The binder covered a mostly helical surface on a NusB/RsmB/TIM44 domain-containing protein from Candidatus Pelagibacterales, where exposed nonpolar side chains lay among charged ones. All structures and binding effects described here were predicted by computation, not measured in a laboratory.

The target, possibly one domain of the full protein: MIPKKTNSNKSPRVRVIQKLYSNLINPDDKIIYTKSQFKKFIKDVTEGTIERKDLIEETIIKHLKNDIDLDKTDKILKIIIFAAIFELLFKHNNPKKVIISEYLKTSEFFLEKTKIGYLNAILDKIGNILRKDQ

The starting binder, a 118-residue nanobody: QVQLVESGGGLVRPGGSLRLSCAASGSTSDIMAMGWYRQAPGKQRELVARIFDDGFTIYADSVKGRFTISRDNAKNAVYLQMNSLKPEDTAVYYCNAQTWRDITLQYWGQGTQVTVSS

Numbering runs sequentially along each chain, without an antibody scheme. One side of the site comprised the target's Asn7, Lys10 and Ser11 in a loop, and the helical Val14, Arg15, Gln18 and Tyr21. The other included its Lys105, Glu108, Phe109 and Phe110. Each trial mutated the current lead, initially the starting binder, and was compared with it.

## Trial 1: position 32

The mutation p.Met32Tyr replaced a CDR1 methionine that rested against the target's Asn7, Ser11, Val14 and Phe109. The variant's predicted interaction was far weaker than the current lead's, and it was dropped. No reliable binding pose emerged. A rigid, bulky ring probably could not fit where flexible methionine had threaded between the two sides of the site.

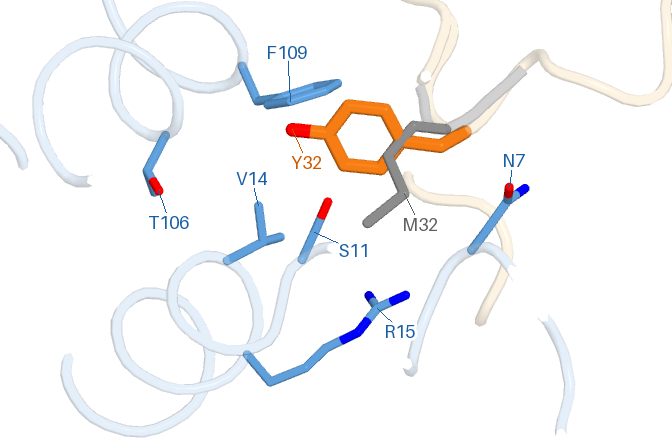
The p.Met32Tyr variant laid onto the earlier pose near target Asn7, Ser11, Val14 and Phe109, with the old side chain gray, the new one orange and target residues blue. Dashes in these pictures mark polar contacts in a single prediction; the text follows the consensus of the predictions, so the two can differ.

## Trial 2: positions 33 and 98

In p.Ala33Leu + p.Gln98Asn, the CDR1 alanine had only grazed target Phe109, while the CDR3 glutamine had lain against that ring and hydrogen-bonded to the backbone of target Glu108. In silico, the pair looked like a major downgrade and was set aside. The model could not place the variant with confidence. Leucine may have crowded the interface, or the shorter asparagine may have fallen short of the backbone.

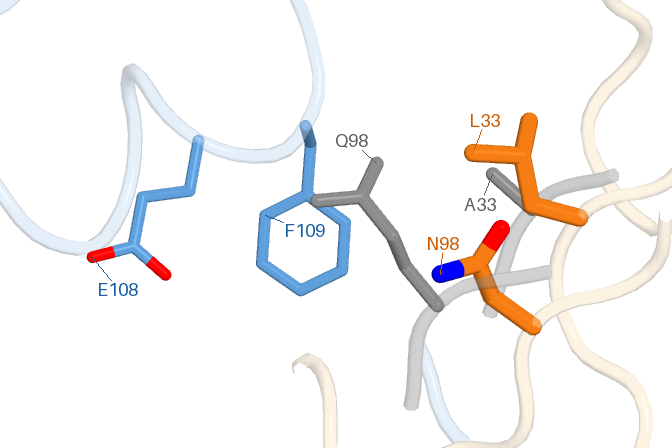
The p.Ala33Leu + p.Gln98Asn mutations beside target Glu108 and Phe109.

## Trial 3: position 98

The single mutation p.Gln98Asp removed the same glutamine from beside target Glu108 and Phe109. Against the current lead, it likely lost on binding by a wide margin and was not kept. Again there was no dependable pose. Aspartate is shorter, cannot donate a hydrogen bond and would bring negative charge near target Glu108. Together with the asparagine variant, this suggested that glutamine's reach mattered.

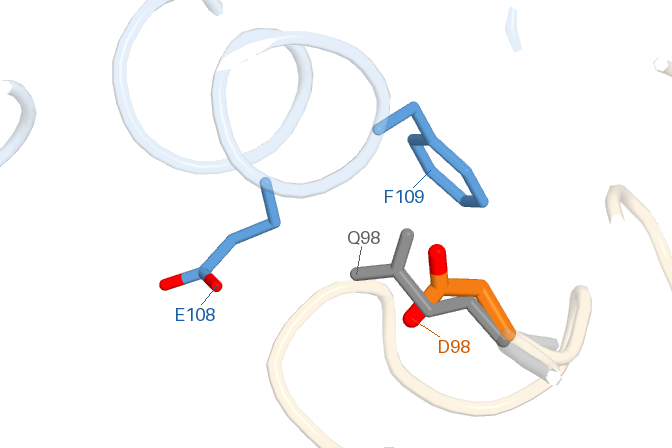
The p.Gln98Asp variant laid onto the earlier pose beside target Glu108 and Phe109.

## Trial 4: positions 104 and 106

Both mutations in p.Thr104Asn + p.Gln106Glu lay in CDR3, where the threonine had no consistent target contact and the glutamine just brushed target Glu108. The pair seemed to help predicted binding greatly, and the variant became the current lead.

Binder Asn104 settled against target Lys105 and Phe109 and hydrogen-bonded to Glu108, while binder Glu106 formed a salt bridge with target Lys113. The pose shifted: binder Trp100 left target Asn7 for Ser11, Val14 and a backbone hydrogen bond with Lys10, and binder Ile58 lost target Ile76. Two underused positions had found complementary partners, which plausibly explained the gain, though their shares could not be separated.

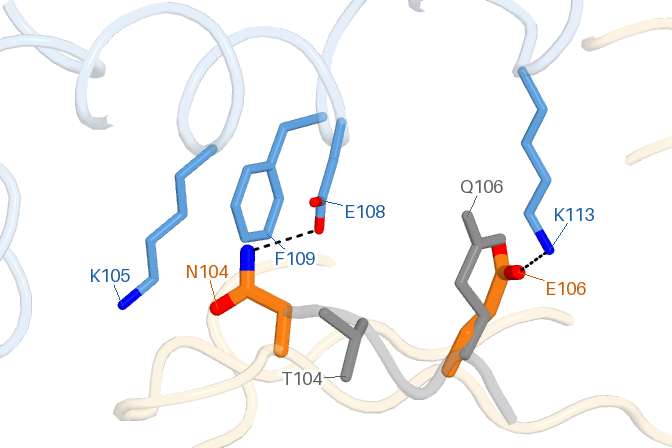
The p.Thr104Asn + p.Gln106Glu mutations with target Lys105, Glu108, Phe109 and Lys113.

## Trial 5: positions 50 and 99

In p.Arg50Gln + p.Thr99Ser, the CDR2 arginine had hydrogen-bonded to the backbone of target Phe109, and the CDR3 threonine had made glancing contact with that residue. Relative to the current lead, the pair sharply weakened the modelled association and was discarded. No credible pose was found. Glutamine may have lacked the length or charge to hold the backbone carbonyl, although the serine could also have contributed.

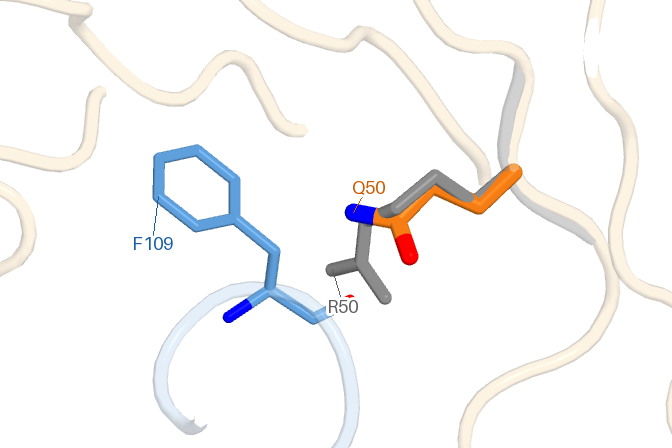
The p.Arg50Gln mutation beside target Phe109, with the variant laid onto the earlier pose.

## Trial 6: position 58

The mutation p.Ile58Leu altered a CDR2 side chain that leaned on target Phe110. The variant's computed interaction gained strength over the current lead, which it replaced. Leucine kept target Phe110 and also reached Tyr21 and Ile76. Branching one carbon farther from the backbone apparently let the same nonpolar volume fit this patch better.

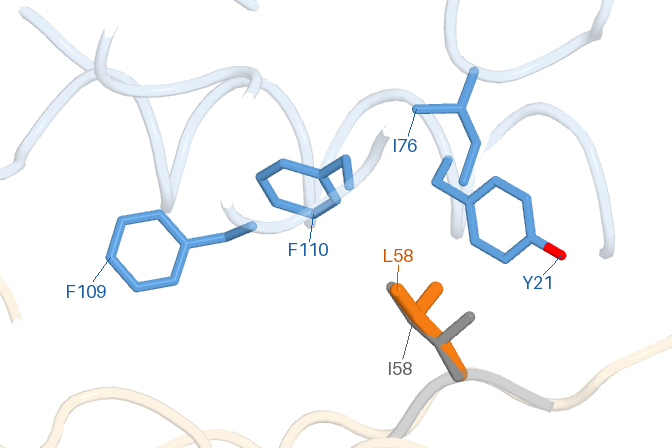
The p.Ile58Leu mutation among target Tyr21, Ile76, Phe109 and Phe110.

## Trial 7: positions 50 and 102

In p.Arg50Lys + p.Asp102Lys, the arginine was the one bonded to the target's Phe109 backbone, and the CDR3 aspartate had lightly touched target Lys105. Checked in silico, the pair looked like an upgrade, and both mutations entered the current lead.

Binder Lys50 preserved the hydrogen bond, and binder Lys102 made one through its backbone to target Lys105. Binder Leu58 lost target Ile76. The added bond may have helped, but it did not directly involve the lysine side chain, and neither mutation was tested alone.

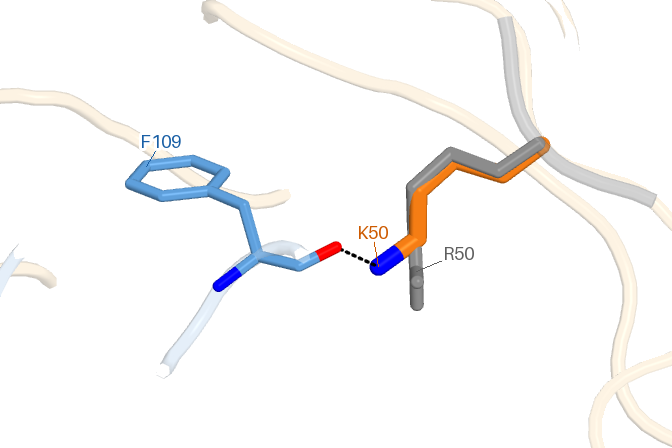
The p.Arg50Lys mutation beside target Phe109.

## Trial 8: positions 56 and 101

In p.Phe56Tyr + p.Arg101Gly, the CDR2 phenylalanine had lain against target Gln18 and Tyr21, and the backbone of the CDR3 arginine had hydrogen-bonded to target Lys105. The variant likely lost heavily on binding, so the current lead stayed.

Binder Tyr56 kept only target Gln18, while binder Gly101 retained the backbone bond. The pose moved, separating binder Trp100 from target Val14 and breaking the salt bridge between binder Glu106 and target Lys113. The added hydroxyl may have displaced the ring, or glycine may have loosened CDR3.

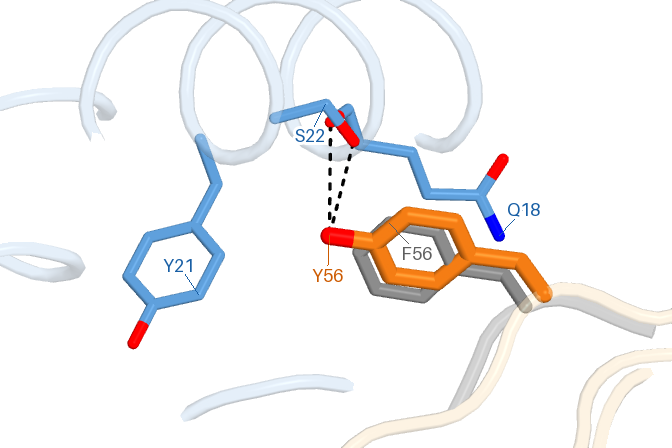
The p.Phe56Tyr mutation near target Gln18, Tyr21 and Ser22.

## Trial 9: position 100

The mutation p.Trp100Lys replaced a CDR3 tryptophan that spanned target Lys10, Ser11, Val14, Lys105 and Phe109 and hydrogen-bonded to the Lys10 backbone. It seemed to hurt predicted binding and was not retained.

Lysine kept only target Ser11 and Phe109, and put positive charge near target Lys105. Binder Met32 lost target Ser11, though binder Leu58 regained target Ile76. Reduced coverage and charge repulsion were the likely costs.

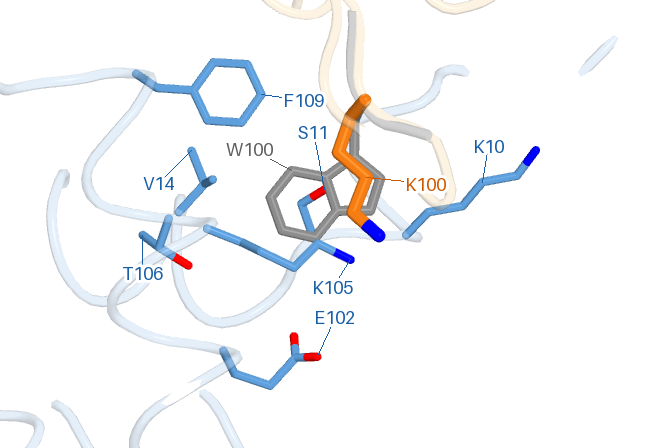
The p.Trp100Lys mutation among target Lys10, Ser11, Val14, Lys105 and Phe109.

## Trial 10: positions 101 and 104

Both residues replaced in p.Arg101Asn + p.Asn104Asp had hydrogen-bonded to target Lys105, and the asparagine had also bonded to target Glu108 and rested on Phe109. Relative to the current lead, the pair greatly weakened the computed association and was rejected.

Neither new residue held a lasting target contact, although binder Ile31 gained a backbone hydrogen bond to target Asn7. Aspartate at 104 would lose the amide donor and repel target Glu108, a plausible cause that could not be separated from the change at 101.

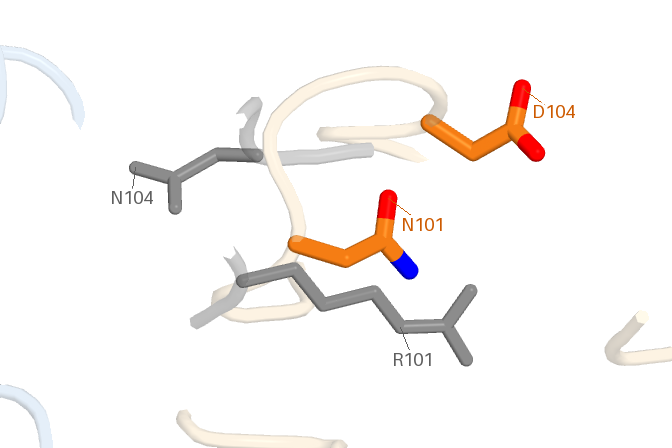
The p.Arg101Asn + p.Asn104Asp mutations, with the old binder laid onto the new pose and no target residue close enough to draw.

## Trial 11: positions 52 and 54

In CDR2, p.Phe52Met + p.Asp54Trp replaced a ring nestled among target Val14, Phe109 and Phe110 and an acid salt-bridged to target Arg15. The predicted interaction fell far below that of the current lead, which remained in place. The variant could not be positioned reliably. Losing the aromatic fit, or trading a charge pair for a bulky indole, could each have been responsible.

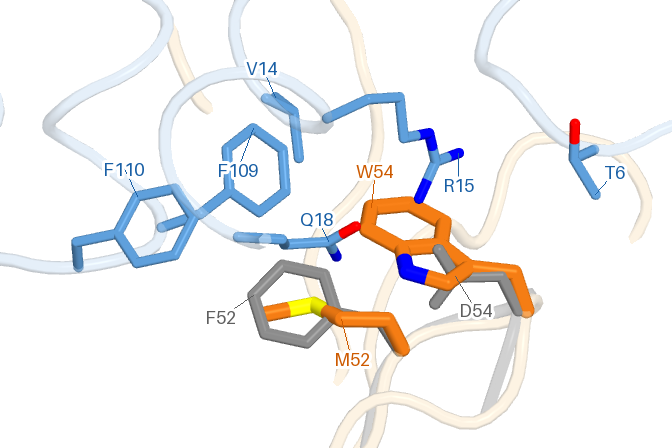
The p.Phe52Met + p.Asp54Trp variant laid onto the earlier pose near target Val14, Arg15, Phe109 and Phe110.

## Trial 12: positions 50 and 52

The pair p.Lys50Arg + p.Phe52Leu restored the original arginine at the target's Phe109 backbone and replaced the ring lying among target Val14, Phe109 and Phe110. In silico, it looked like a severe downgrade and was dropped.

Binder Arg50 kept the hydrogen bond and lay against target Phe109, but binder Leu52 reached only Phe110. Binder Met32 lost target Ser11 and binder Leu58 lost target Tyr21, while binder Asp54 gained a hydrogen bond to target Gln18. Because arginine had served in earlier leads, the missing ring was the stronger suspect, though the reversion may have added to the loss.

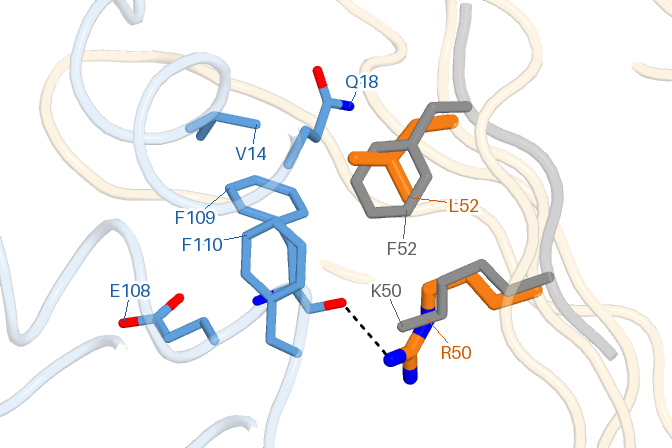
The p.Lys50Arg + p.Phe52Leu mutations near target Val14, Gln18, Phe109 and Phe110.

## Trial 13: positions 53 and 58

In p.Asp53Ser + p.Leu58Phe, the CDR2 aspartate had hydrogen-bonded to target Asn7 and salt-bridged to Arg15, and the leucine had touched target Tyr21 and Phe110. Against the current lead, the variant likely lost badly on binding and went no further. Its pose was unresolved. Serine could not replace the charge pair, and phenylalanine may have overfilled the space that suited leucine.

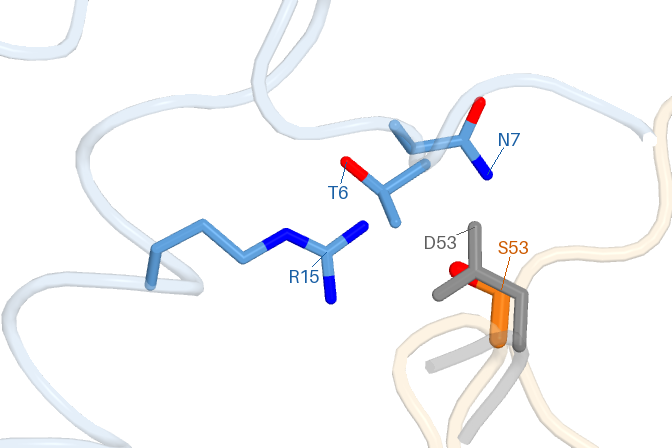
The p.Asp53Ser mutation near target Thr6, Asn7 and Arg15, with the variant laid onto the earlier pose.

## Trial 14: positions 30 and 105

The pair p.Asp30Ser + p.Leu105Phe changed a CDR1 and a CDR3 residue, neither in regular contact with the target. It appeared to hurt modelled binding and was not adopted.

Binder Ser30 skimmed target Asn7, and binder Phe105 lay against target Glu108 and Phe109. The pose shifted, giving binder Ser29 and Ile31 backbone hydrogen bonds to target Asn7. However, binder Gln98 lost its bond to target Glu108, and binder Trp100 lost its Lys10 bond and Ser11 contact on the target. The new contacts seemingly displaced more useful ones.

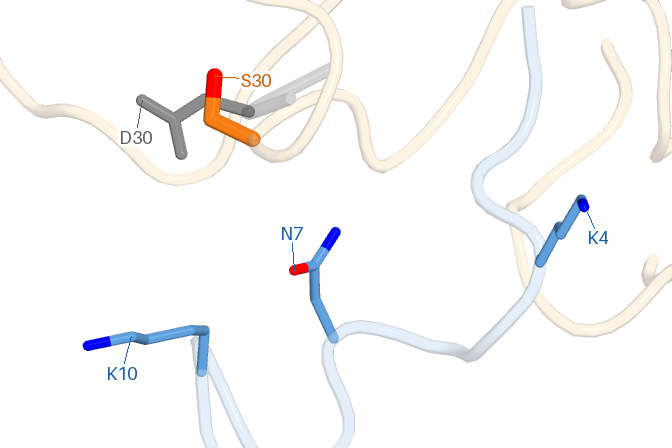
The p.Asp30Ser mutation near target Lys4, Asn7 and Lys10.

## Trial 15: positions 31 and 104

In p.Ile31Met + p.Asn104Val, the CDR1 isoleucine had only skirted target Asn7, whereas the asparagine had hydrogen-bonded to target Glu108 and the Lys105 backbone. The pair weakened the predicted association relative to the current lead and was set aside.

Binder Met31 remained marginal. Binder Val104 touched target Lys105, Glu108 and Phe109, but its side chain could form no hydrogen bonds. That probably explained the decline, consistent with the threonine and aspartate variants also lacking those bonds.

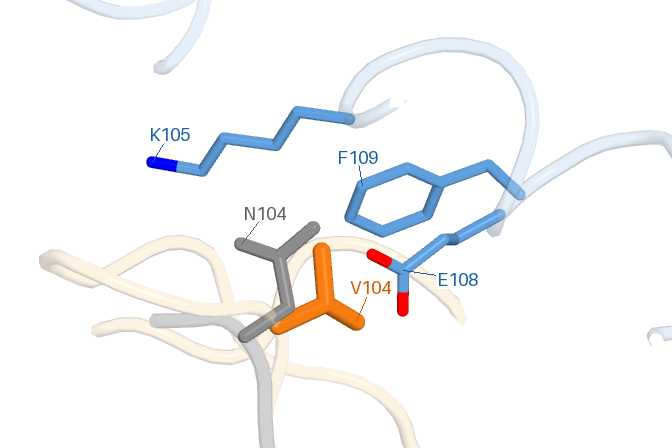
The p.Asn104Val mutation beside target Lys105, Glu108 and Phe109.

## Trial 16: position 54

The mutation p.Asp54Thr replaced an acid salt-bridged to target Arg15. The variant's computed interaction lost strength against the current lead, which was kept. Threonine lay against target Arg15 and hydrogen-bonded to Gln18, but these neutral contacts apparently did not make up for the charge pair.

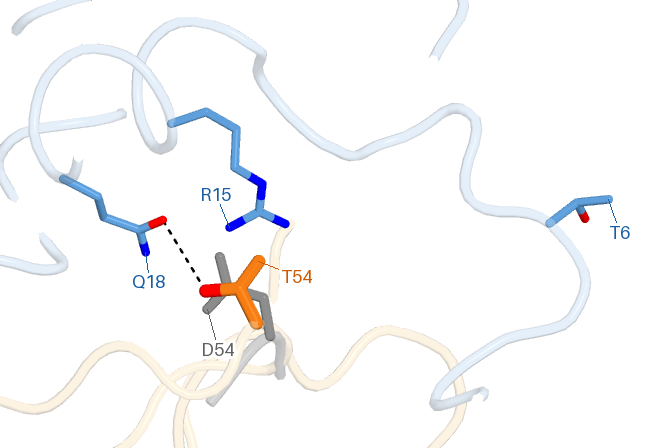
The p.Asp54Thr mutation near target Thr6, Arg15 and Gln18.

## The final design and what the target favored

The best design came from trial 7 and carried p.Arg50Lys + p.Ile58Leu + p.Asp102Lys + p.Thr104Asn + p.Gln106Glu. Its interface was modelled with confidence, and it was predicted to bind far better than the starting nanobody.

The final sequence: QVQLVESGGGLVRPGGSLRLSCAASGSTSDIMAMGWYRQAPGKQRELVAKIFDDGFTLYADSVKGRFTISRDNAKNAVYLQMNSLKPEDTAVYYCNAQTWRKINLEYWGQGTQVTVSS

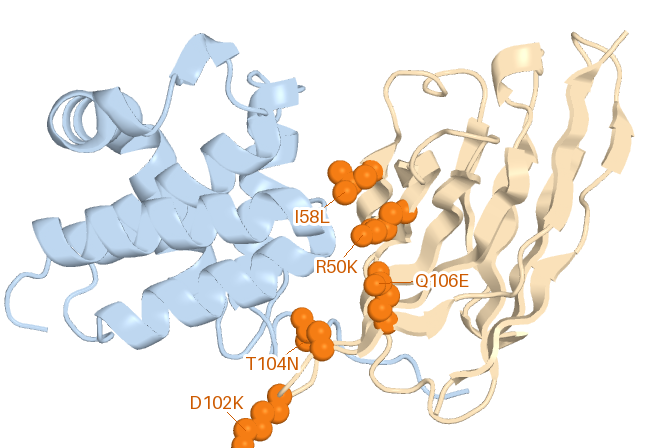
The final complex, with the target pale blue, the binder pale orange and side chains that differ from the start as orange spheres.

The predictions favored close-fitting nonpolar cover over the target's Val14, Tyr21, Phe109 and Phe110. The binder supplied it through flexible Met32, aromatic Phe52 and Phe56, Leu58 and the broad ring of Trp100.

Around that core, they favored matched polar partners. Binder acids at 53 and 54 faced target Arg15, and one at 106 faced target Lys113. A long, positively charged donor at binder position 50 met the target's Phe109 backbone, while neutral amides at 98 and 104 engaged target Glu108. The binder's backbone at 101 and 102 held target Lys105.

The clearest things to avoid, each tested alone, were tyrosine at binder position 32, aspartate at 98, lysine at 100 and loss of the acid at 54. Paired mutations also argued, less directly, against removing the ring at 52, the acid at 53 or the amide at 104, and against adding contacts that pulled Gln98 and Trp100 from their target partners.